# Side-chain swaps in a minibinder against a RapZ C-terminal domain-containing protein

The starting design was a 94-residue helical minibinder that laid its first and fourth helices against a RapZ C-terminal domain-containing protein from Actinomycetes.

Target sequence: MSRLIEVSSFGFGHDPAPAAHDVRDLRPFRDPHLSPEFRHMTAKDLKVRRTVMATPGVVNLVVSVLASVDAYLDAEYEGPVRIAVGCTGGRHRAPTVAIALHAVMSGFVDTARDMHPSLGALGVSYLGRGLSVSLSHRDIDKPVIQR

Starting binder: LRHRFFRYHRRFARRILRRILADAGVSDESADEFYRKFIRSASEVLRRAADGSVDVDEEFEKLLRRYRRFLRGLSEEAIEALRLLFRVSATAAA

Predicted structure:
């Protein structure tokens, strides 16, 4: 029986964090929205995903979350493991990290590699694990939050 | 609470490292030997980083040079995944 991992992204500026076992706040990491060229793009664009993944500390956070998932999988609880990642608007940083987590744990090696070189080999390491991973983006299509 | 997370991190790191090395044709015995040196080096980096006397990336490069023949089957991308894993292991607070 495969274990279910539910990965979601959200924006703290829209609604409170969803219920999850591990909630990560990405607001401390550099916001691509501050660059004019990315203002009207989202993590649906590979350029945004690559920029976010190149931000100092972000790939380390991805690895930290992967390790926490293993901890929850070893726990007595046998239901879905729920991971939520948030940033201010839920359009750039949070959906990117959610996509990276989903790609790695699903063994979608090409998707992971396209975002960051280190994620390709990590994705290969998940082949055969039998994890079932879902991905949702609560706020990715919502309007840009004005200051 | 740090001790619990550190223990799970080491188990996670061992699992990932073994799978990367197995994919490159490294035997389980050799992978375990490399893991022990890998985690010992990362732990030493962590201990020395408190006094600012160590370059994490240089210590990883030393490990690669020492085990060059053993690791020659790894792709550049696999080596970068090991580098990332080493950096994370060397910070303890990942």
């Amino acid at each position: 029986m495969s274990r279910l991992i539910e990965v979601s992204s959200f924006g703290f500026g829209h609604d409170p964090a969803p219920a999850a076992h591990d909630v990560r706040d990405l607001r401390p990491f550099r916001d691509p929205h501050l660059s004019p060229e990315f203002r009207h793009m989202t993590a649906k664009d590979l350029k945004v995903r690559r920029t976010v993944m190149a931000t100092p500390g972000v790939v380390n956070l991805v690895v930290s979350v992967l390790a926490s998932v293993d901890a929850y999988l070893d726990a007595e609880y046998e239901g879905p493991v729920r991971i939520a990642v948030g940033c201010t608007g839920g359009r750039h940083r949070a959906p990117t990290v959610a996509i990276a987590l989903h790609a790695v744990m699903s063994g979608f090696v090409d998707t992971a590699r396209d975002m960051h070189p280190s994620l390709g080999a990590l994705g290969v390491s998940y082949l055969g694990r039998g994890l079932s991973v879902s991905l949702s983006h609560r706020d990715i299509d919502k309007p840009v939050i004005q200051r | 609470l740090r001790h619990r997370f550190f223990r799970y991190h080491r188990r996670f790191a061992r699992r990932i490292l073994r799978r990367i090395l197995a994919d490159a044709g490294v035997s389980d015995e050799s992978a375990d030997e490399f893991y022990r040196k890998f985690i010992r080096s990362a732990s030493e980096v962590l201990r020395r980083a408190a006094d600012g006397s160590v370059d994490v990336d240089e210590e990883f490069e030393k490990l690669l040079r020492r085990y060059r023949r053993f690791l020659r089957g790894l792709s550049e991308e696999a080596i970068e995944a090991l580098r990332l894993l080493f950096r994370v292991s060397a910070t303890a607070a990942a």

The binder's Phe12, Leu84 and Val88 covered a largely nonpolar patch around target Val63. Its Arg11, Arg15 and Glu77 formed salt bridges with target Asp74, Asp70 and Arg113, respectively. Nothing was measured in a lab: every structure and outcome came from computational prediction.

## Tyr8 to Ile

With Tyr8 to Ile, we'd expect stronger binding than the starting design's. Both side chains rested against target Ala71 from helix 1. Compact, nonpolar isoleucine may have suited that small methyl group better, though the contacts alone did not explain the gain. This variant became the current lead.

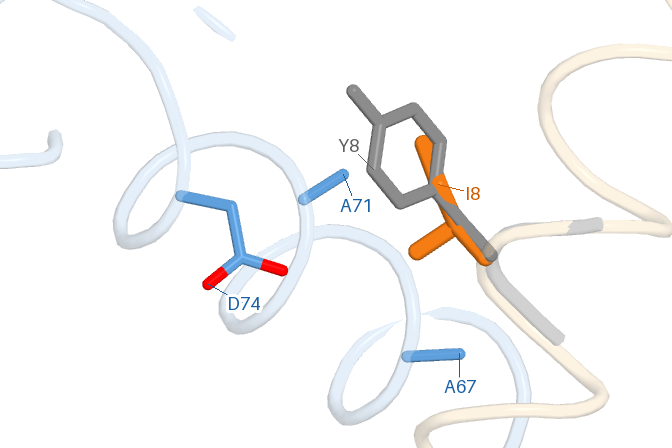
Tyr8 to Ile beside target Ala67, Ala71 and Asp74, with the old side chain gray, the new one orange and target residues blue. The close-ups each come from a single predicted structure, whose polar contacts are dashed; the text counts only contacts that most of the models share.

## Phe5 to Thr, Arg15 to Tyr, Arg19 to Val, Ala81 to Ile

This variant was predicted to bind far more weakly than the current lead, and could not be placed reliably. Arg15 had paired with target Asp70 and hydrogen-bonded to target Ser125 and Tyr126, while Arg19 had bonded to the backbone of target Leu127. Removing both arginines plausibly undid this polar network, although neither swap was isolated.

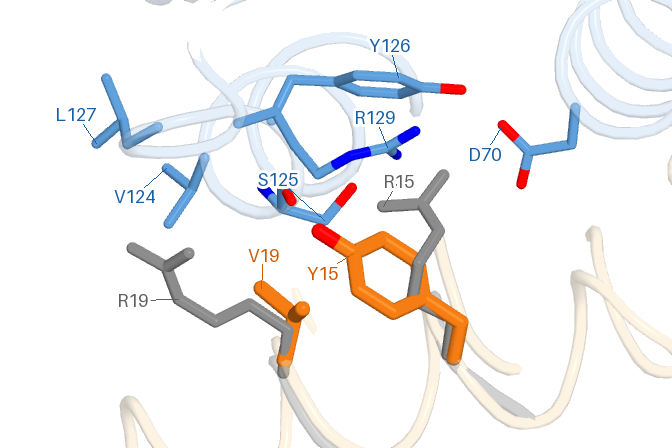
Arg15 to Tyr and Arg19 to Val, overlaid on the earlier pose near target Asp70, Tyr126 and Leu127.

## Leu85 to Phe

Per the model, Leu85 to Phe probably impaired recognition severely, leaving no dependable binding position. The leucine, on helix 4, had only grazed target Val63. A rigid aromatic ring may have crowded the interface or disturbed the binder's own packing.

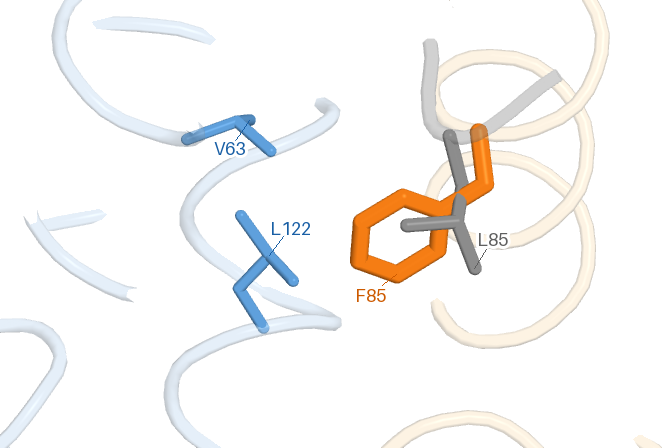
Leu85 to Phe near target Val63 and Leu122.

## Asp23 to Leu

For Asp23 to Leu, the computed verdict was a roughly equivalent binder. Leucine settled against target Val124, which aspartate had merely brushed. Elsewhere, binder Ile16 reached target Tyr126, and binder Glu77 lost its hydrogen bond to the backbone of target Ala121. Extra nonpolar contact brought no net gain, and the swap was not kept.

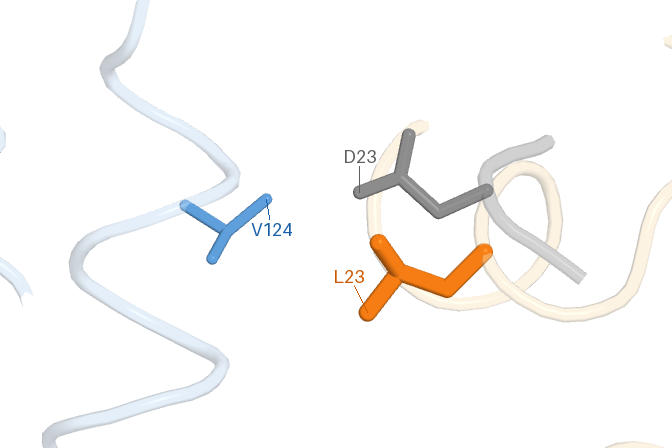
Asp23 to Leu beside target Val124.

## Phe5 to Tyr, Arg15 to Leu, Glu77 to Thr, Glu80 to Ile

We'd expect this variant to bind far less tightly than the current lead. No reliable arrangement emerged. Leucine and threonine could not replace the salt bridges from Arg15 to target Asp70 and from Glu77 to target Arg113, so both helices probably lost an anchor.

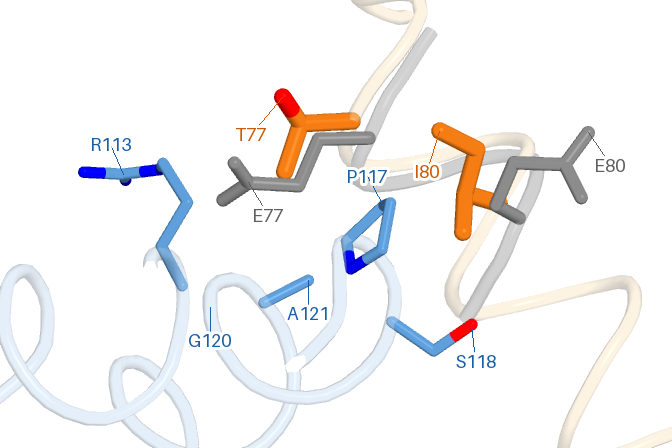
Glu77 to Thr and Glu80 to Ile, overlaid on the earlier pose near target Arg113, Ser118 and Ala121.

## Phe5 to Ser, Ile8 to Lys, Arg15 to Met, Val88 to Lys

Modelled binding was much weaker than the current lead's, with no settled placement. Methionine offered much of arginine's length without the charge that complemented target Asp70. The lysines put charges where Ile8 had met target Ala71 and Val88 had met target Asn60 and Val63. Any of these could have been costly.

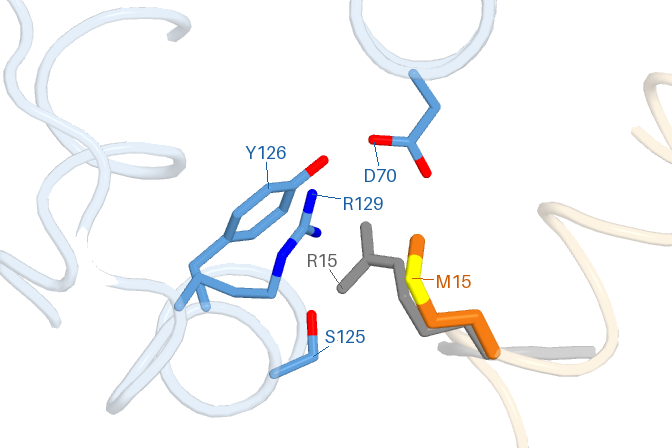
Arg15 to Met, overlaid on the earlier pose near target Asp70, Ser125, Tyr126 and Arg129.

## Ile8 to Ser, Phe12 to Arg, Glu77 to Lys, Glu80 to Gly

These swaps probably damaged recognition badly, according to the model, which found no convincing fit. Phe12 had covered target Val63, Leu66 and Ala67, a poor environment for arginine's charge. Lys77 would also have faced target Arg113, turning attraction into likely repulsion.

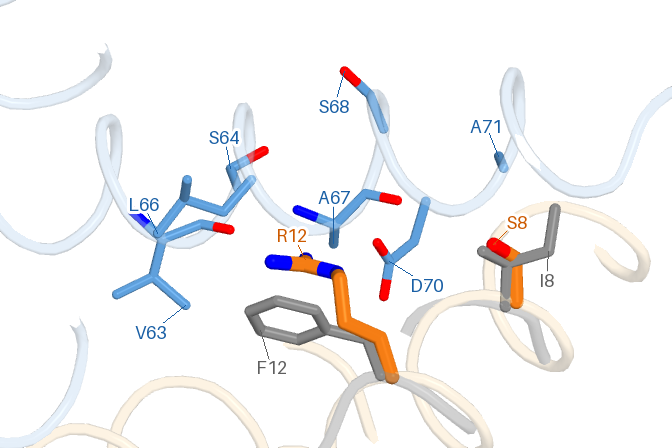
Phe12 to Arg and Ile8 to Ser, overlaid on the earlier pose near target Val63, Leu66, Ala67 and Ala71.

## Arg11 to Ala

Arg11 to Ala gave a binder predicted to be about equivalent. The salt bridge to target Asp74 disappeared, and alanine made no lasting contact. Ion pairs exposed to water often contribute little, which may have been the case here. The current lead kept Arg11.

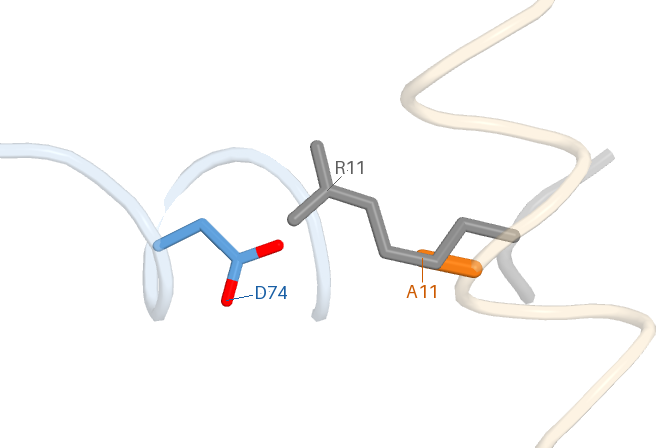
Arg11 to Ala beside target Asp74.

## Glu77 to Ala

With Glu77 to Ala, we'd expect binding far below the current lead's. Glutamate had paired with target Arg113 and lain against target Gly120 and Ala121, whereas alanine only skimmed the last of these. On the other helix, binder Arg15 lost its hydrogen bonds to target Ser125 and Tyr126. This lone swap suggested that Glu77 helped seat the whole binder.

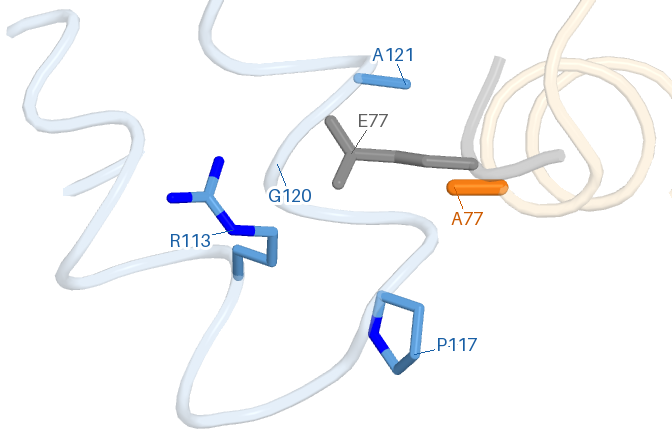
Glu77 to Ala near target Arg113, Pro117, Gly120 and Ala121.

## Phe12 to Gln, Arg15 to Lys, Ile20 to Leu, Leu84 to Asn

This binder was predicted to hold far more weakly than the current lead, and its position was uncertain. Polar amides replaced Phe12 and Leu84, which had both covered target Val63. Lysine preserved Arg15's charge but lacked its branched hydrogen-bonding head. The separate costs could not be distinguished.

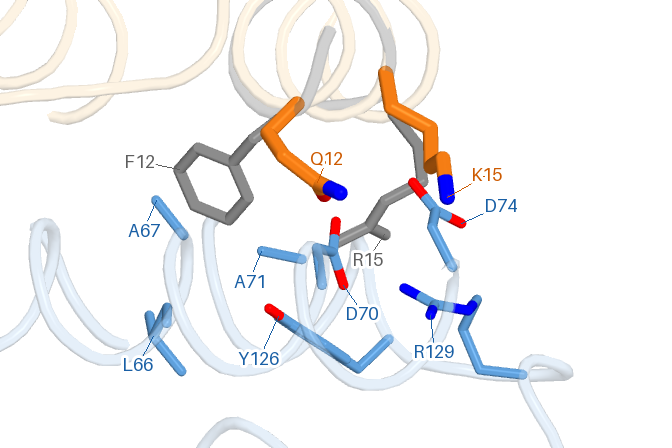
Phe12 to Gln and Arg15 to Lys, overlaid on the earlier pose near target Leu66, Ala67, Asp70 and Tyr126.

## Ile16 to Val, Ile20 to Leu, Tyr35 to Phe, Thr91 to Lys

Per the model, these swaps probably enhanced recognition greatly. Val16 kept isoleucine's contact with target Ser125 and added target Leu122. Leu20 rested against target Ala121, which Ile20 had scarcely reached. Phe35, on helix 2, stayed clear of the target, and Lys91 just brushed target Asn60.

Elsewhere, binder Ile8 gained target Ala67, while binder Phe12 left target Asp70, Leu84 left target Asn60, and Glu77 lost its hydrogen bond to target Ala121. A closer nonpolar fit along helix 1 was a plausible explanation, but no single swap could be credited. All four were carried into the new current lead.

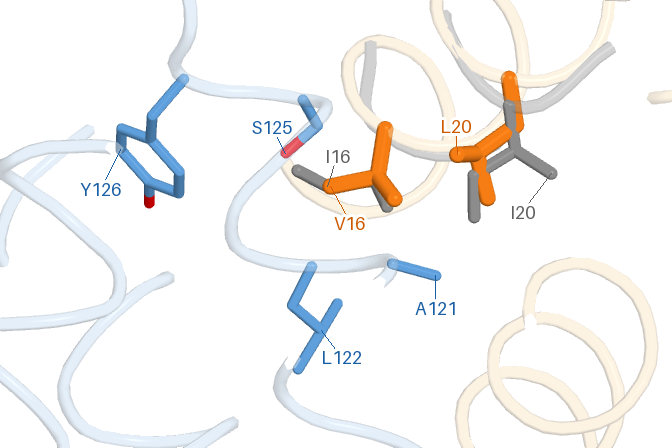
Ile16 to Val and Ile20 to Leu beside target Ala121, Leu122, Ser125 and Tyr126.

## Arg15 to His, Leu20 to Met, Glu77 to Lys, Ala81 to Gly

The computed verdict was a heavily impaired binder with no trustworthy placement. Histidine, shorter and mostly neutral, was unlikely to maintain Arg15's bridge to target Asp70, and Lys77 would have brought like charge toward target Arg113. Gly81 may also have loosened helix 4.

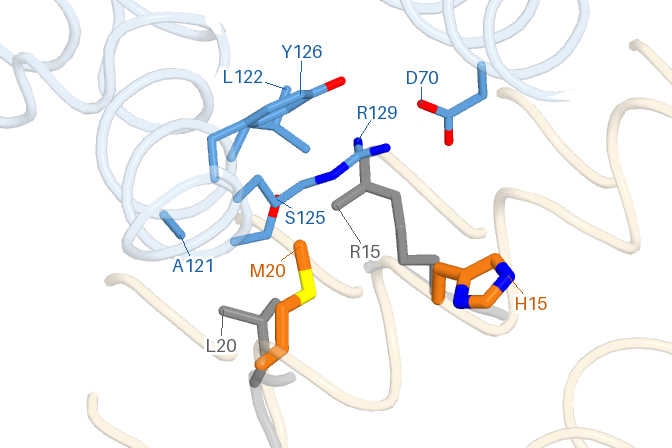
Arg15 to His and Leu20 to Met, overlaid on the earlier pose near target Asp70, Ala121 and Tyr126.

## Phe5 to Ile, Arg11 to Lys, Phe12 to Gly, Glu77 to Ala

We'd expect weaker binding than the current lead's from this variant, which sat differently on the target. Gly12 only grazed target Val124 and Ser125, and neither Lys11 nor Ala77 kept a salt bridge. Position 5, previously out of contact, now placed isoleucine against target Val63, Ser118 and Leu122. That new seating may explain why the loss was milder than for Glu77 to Ala alone.

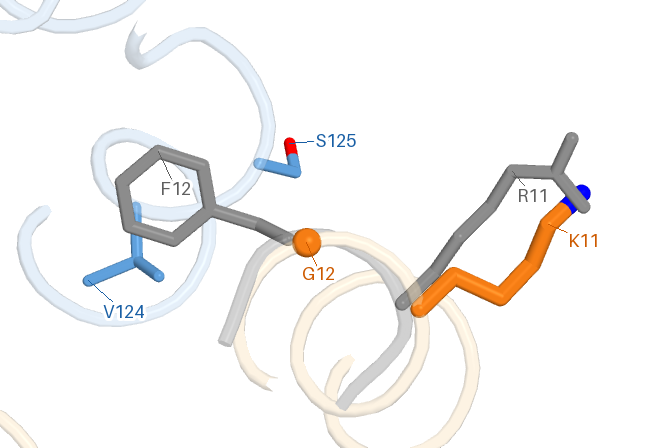
Phe12 to Gly and Arg11 to Lys near target Val124 and Ser125, with the old binder overlaid on the new pose.

## Phe12 to Leu, Arg15 to Glu, Leu20 to His, Glu80 to Gln

Predicted binding fell far short of the current lead's, and no clear arrangement was found. Glu15 would have set a negative charge beside target Asp70. Leu12 offered less surface than phenylalanine to the patch around target Val63, and His20 brought polarity to target Ala121. All could have contributed.

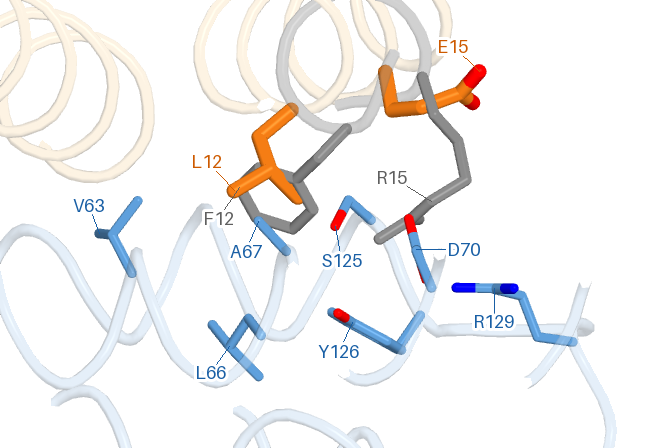
Phe12 to Leu and Arg15 to Glu, overlaid on the earlier pose near target Val63, Leu66, Asp70 and Arg129.

## Phe12 to Tyr, Glu77 to Asp, Leu84 to Asp, Lys91 to Tyr

In the model, these swaps probably harmed recognition severely, and the binder found no reliable seat. Asp84 put charge where leucine had covered target Val59 and Val63. Even the conservative swaps carried risks: Tyr12 added a hydroxyl at a nonpolar patch, and Asp77 had less reach toward target Arg113.

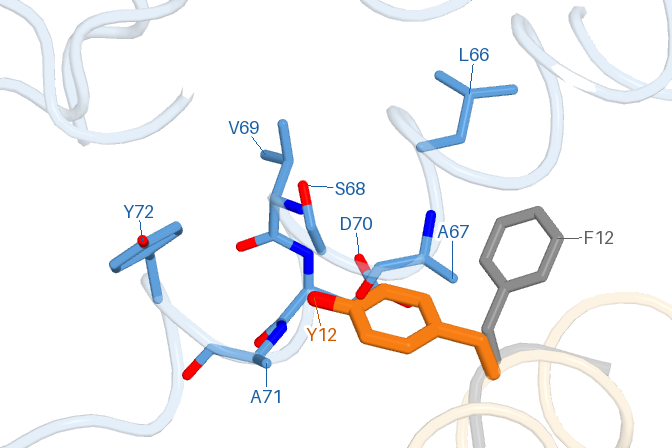
Phe12 to Tyr, overlaid on the earlier pose near target Leu66, Ala67 and Asp70.

## Ala90 to Val

For Ala90 to Val, the predicted verdict was an impaired binder. Neither residue made lasting contact with the target, and the added packing of binder Arg15 against target Asp70 did not explain the decline. Valine is less comfortable in helices than alanine, so it may have strained helix 4.

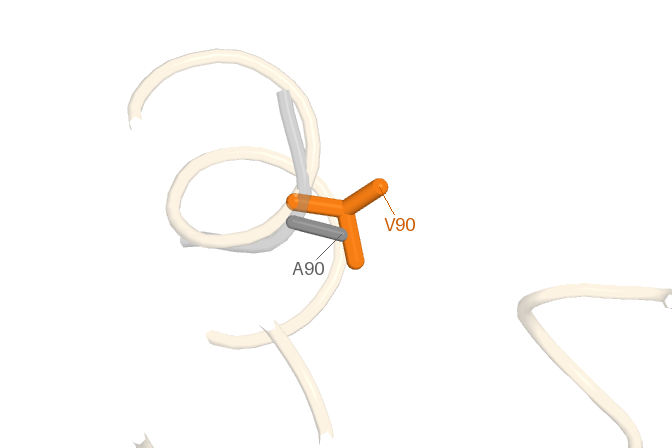
Ala90 to Val, with no target residue close enough to show.

## The final design

The best design carried Tyr8 to Ile, Ile16 to Val, Ile20 to Leu, Tyr35 to Phe and Thr91 to Lys. Its interface was modelled with confidence, and its predicted binding was far stronger than the starting design's.

Final binder: LRHRFFRIHRRFARRVLRRLLADAGVSDESADEFFRKFIRSASEVLRRAADGSVDVDEEFEKLLRRYRRFLRGLSEEAIEALRLLFRVSAKAAA

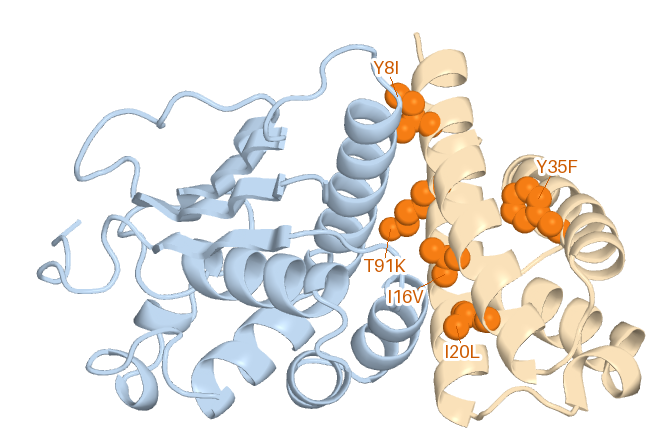
The whole final complex, with the target pale blue, the binder pale orange and side chains that differ from the start as orange spheres.

## What this target wants from a binder

The predictions favored a nonpolar center flanked by charged anchors. The binder's Phe12, Leu84 and Val88 covered the patch around target Val63, while aliphatic Ile8, Val16 and Leu20 fitted against target Ala71, Leu122 and Ala121, respectively.

The best-supported anchor was binder Glu77, a long acidic side chain facing target Arg113. Binder Arg15 appeared to be another, supplying charge to target Asp70 and hydrogen bonds to target Ser125 and Tyr126, with Arg19 reaching the nearby loop. Every variant that replaced Arg15 or Phe12 fared worse, though always alongside other swaps. Binder Arg11's salt bridge seemed dispensable, and leucine at position 23 offered no advantage.

The predictions argued against polar or charged groups on the nonpolar patch, against removing or reversing the anchors' charges, and against phenylalanine at binder position 85 or valine at position 90.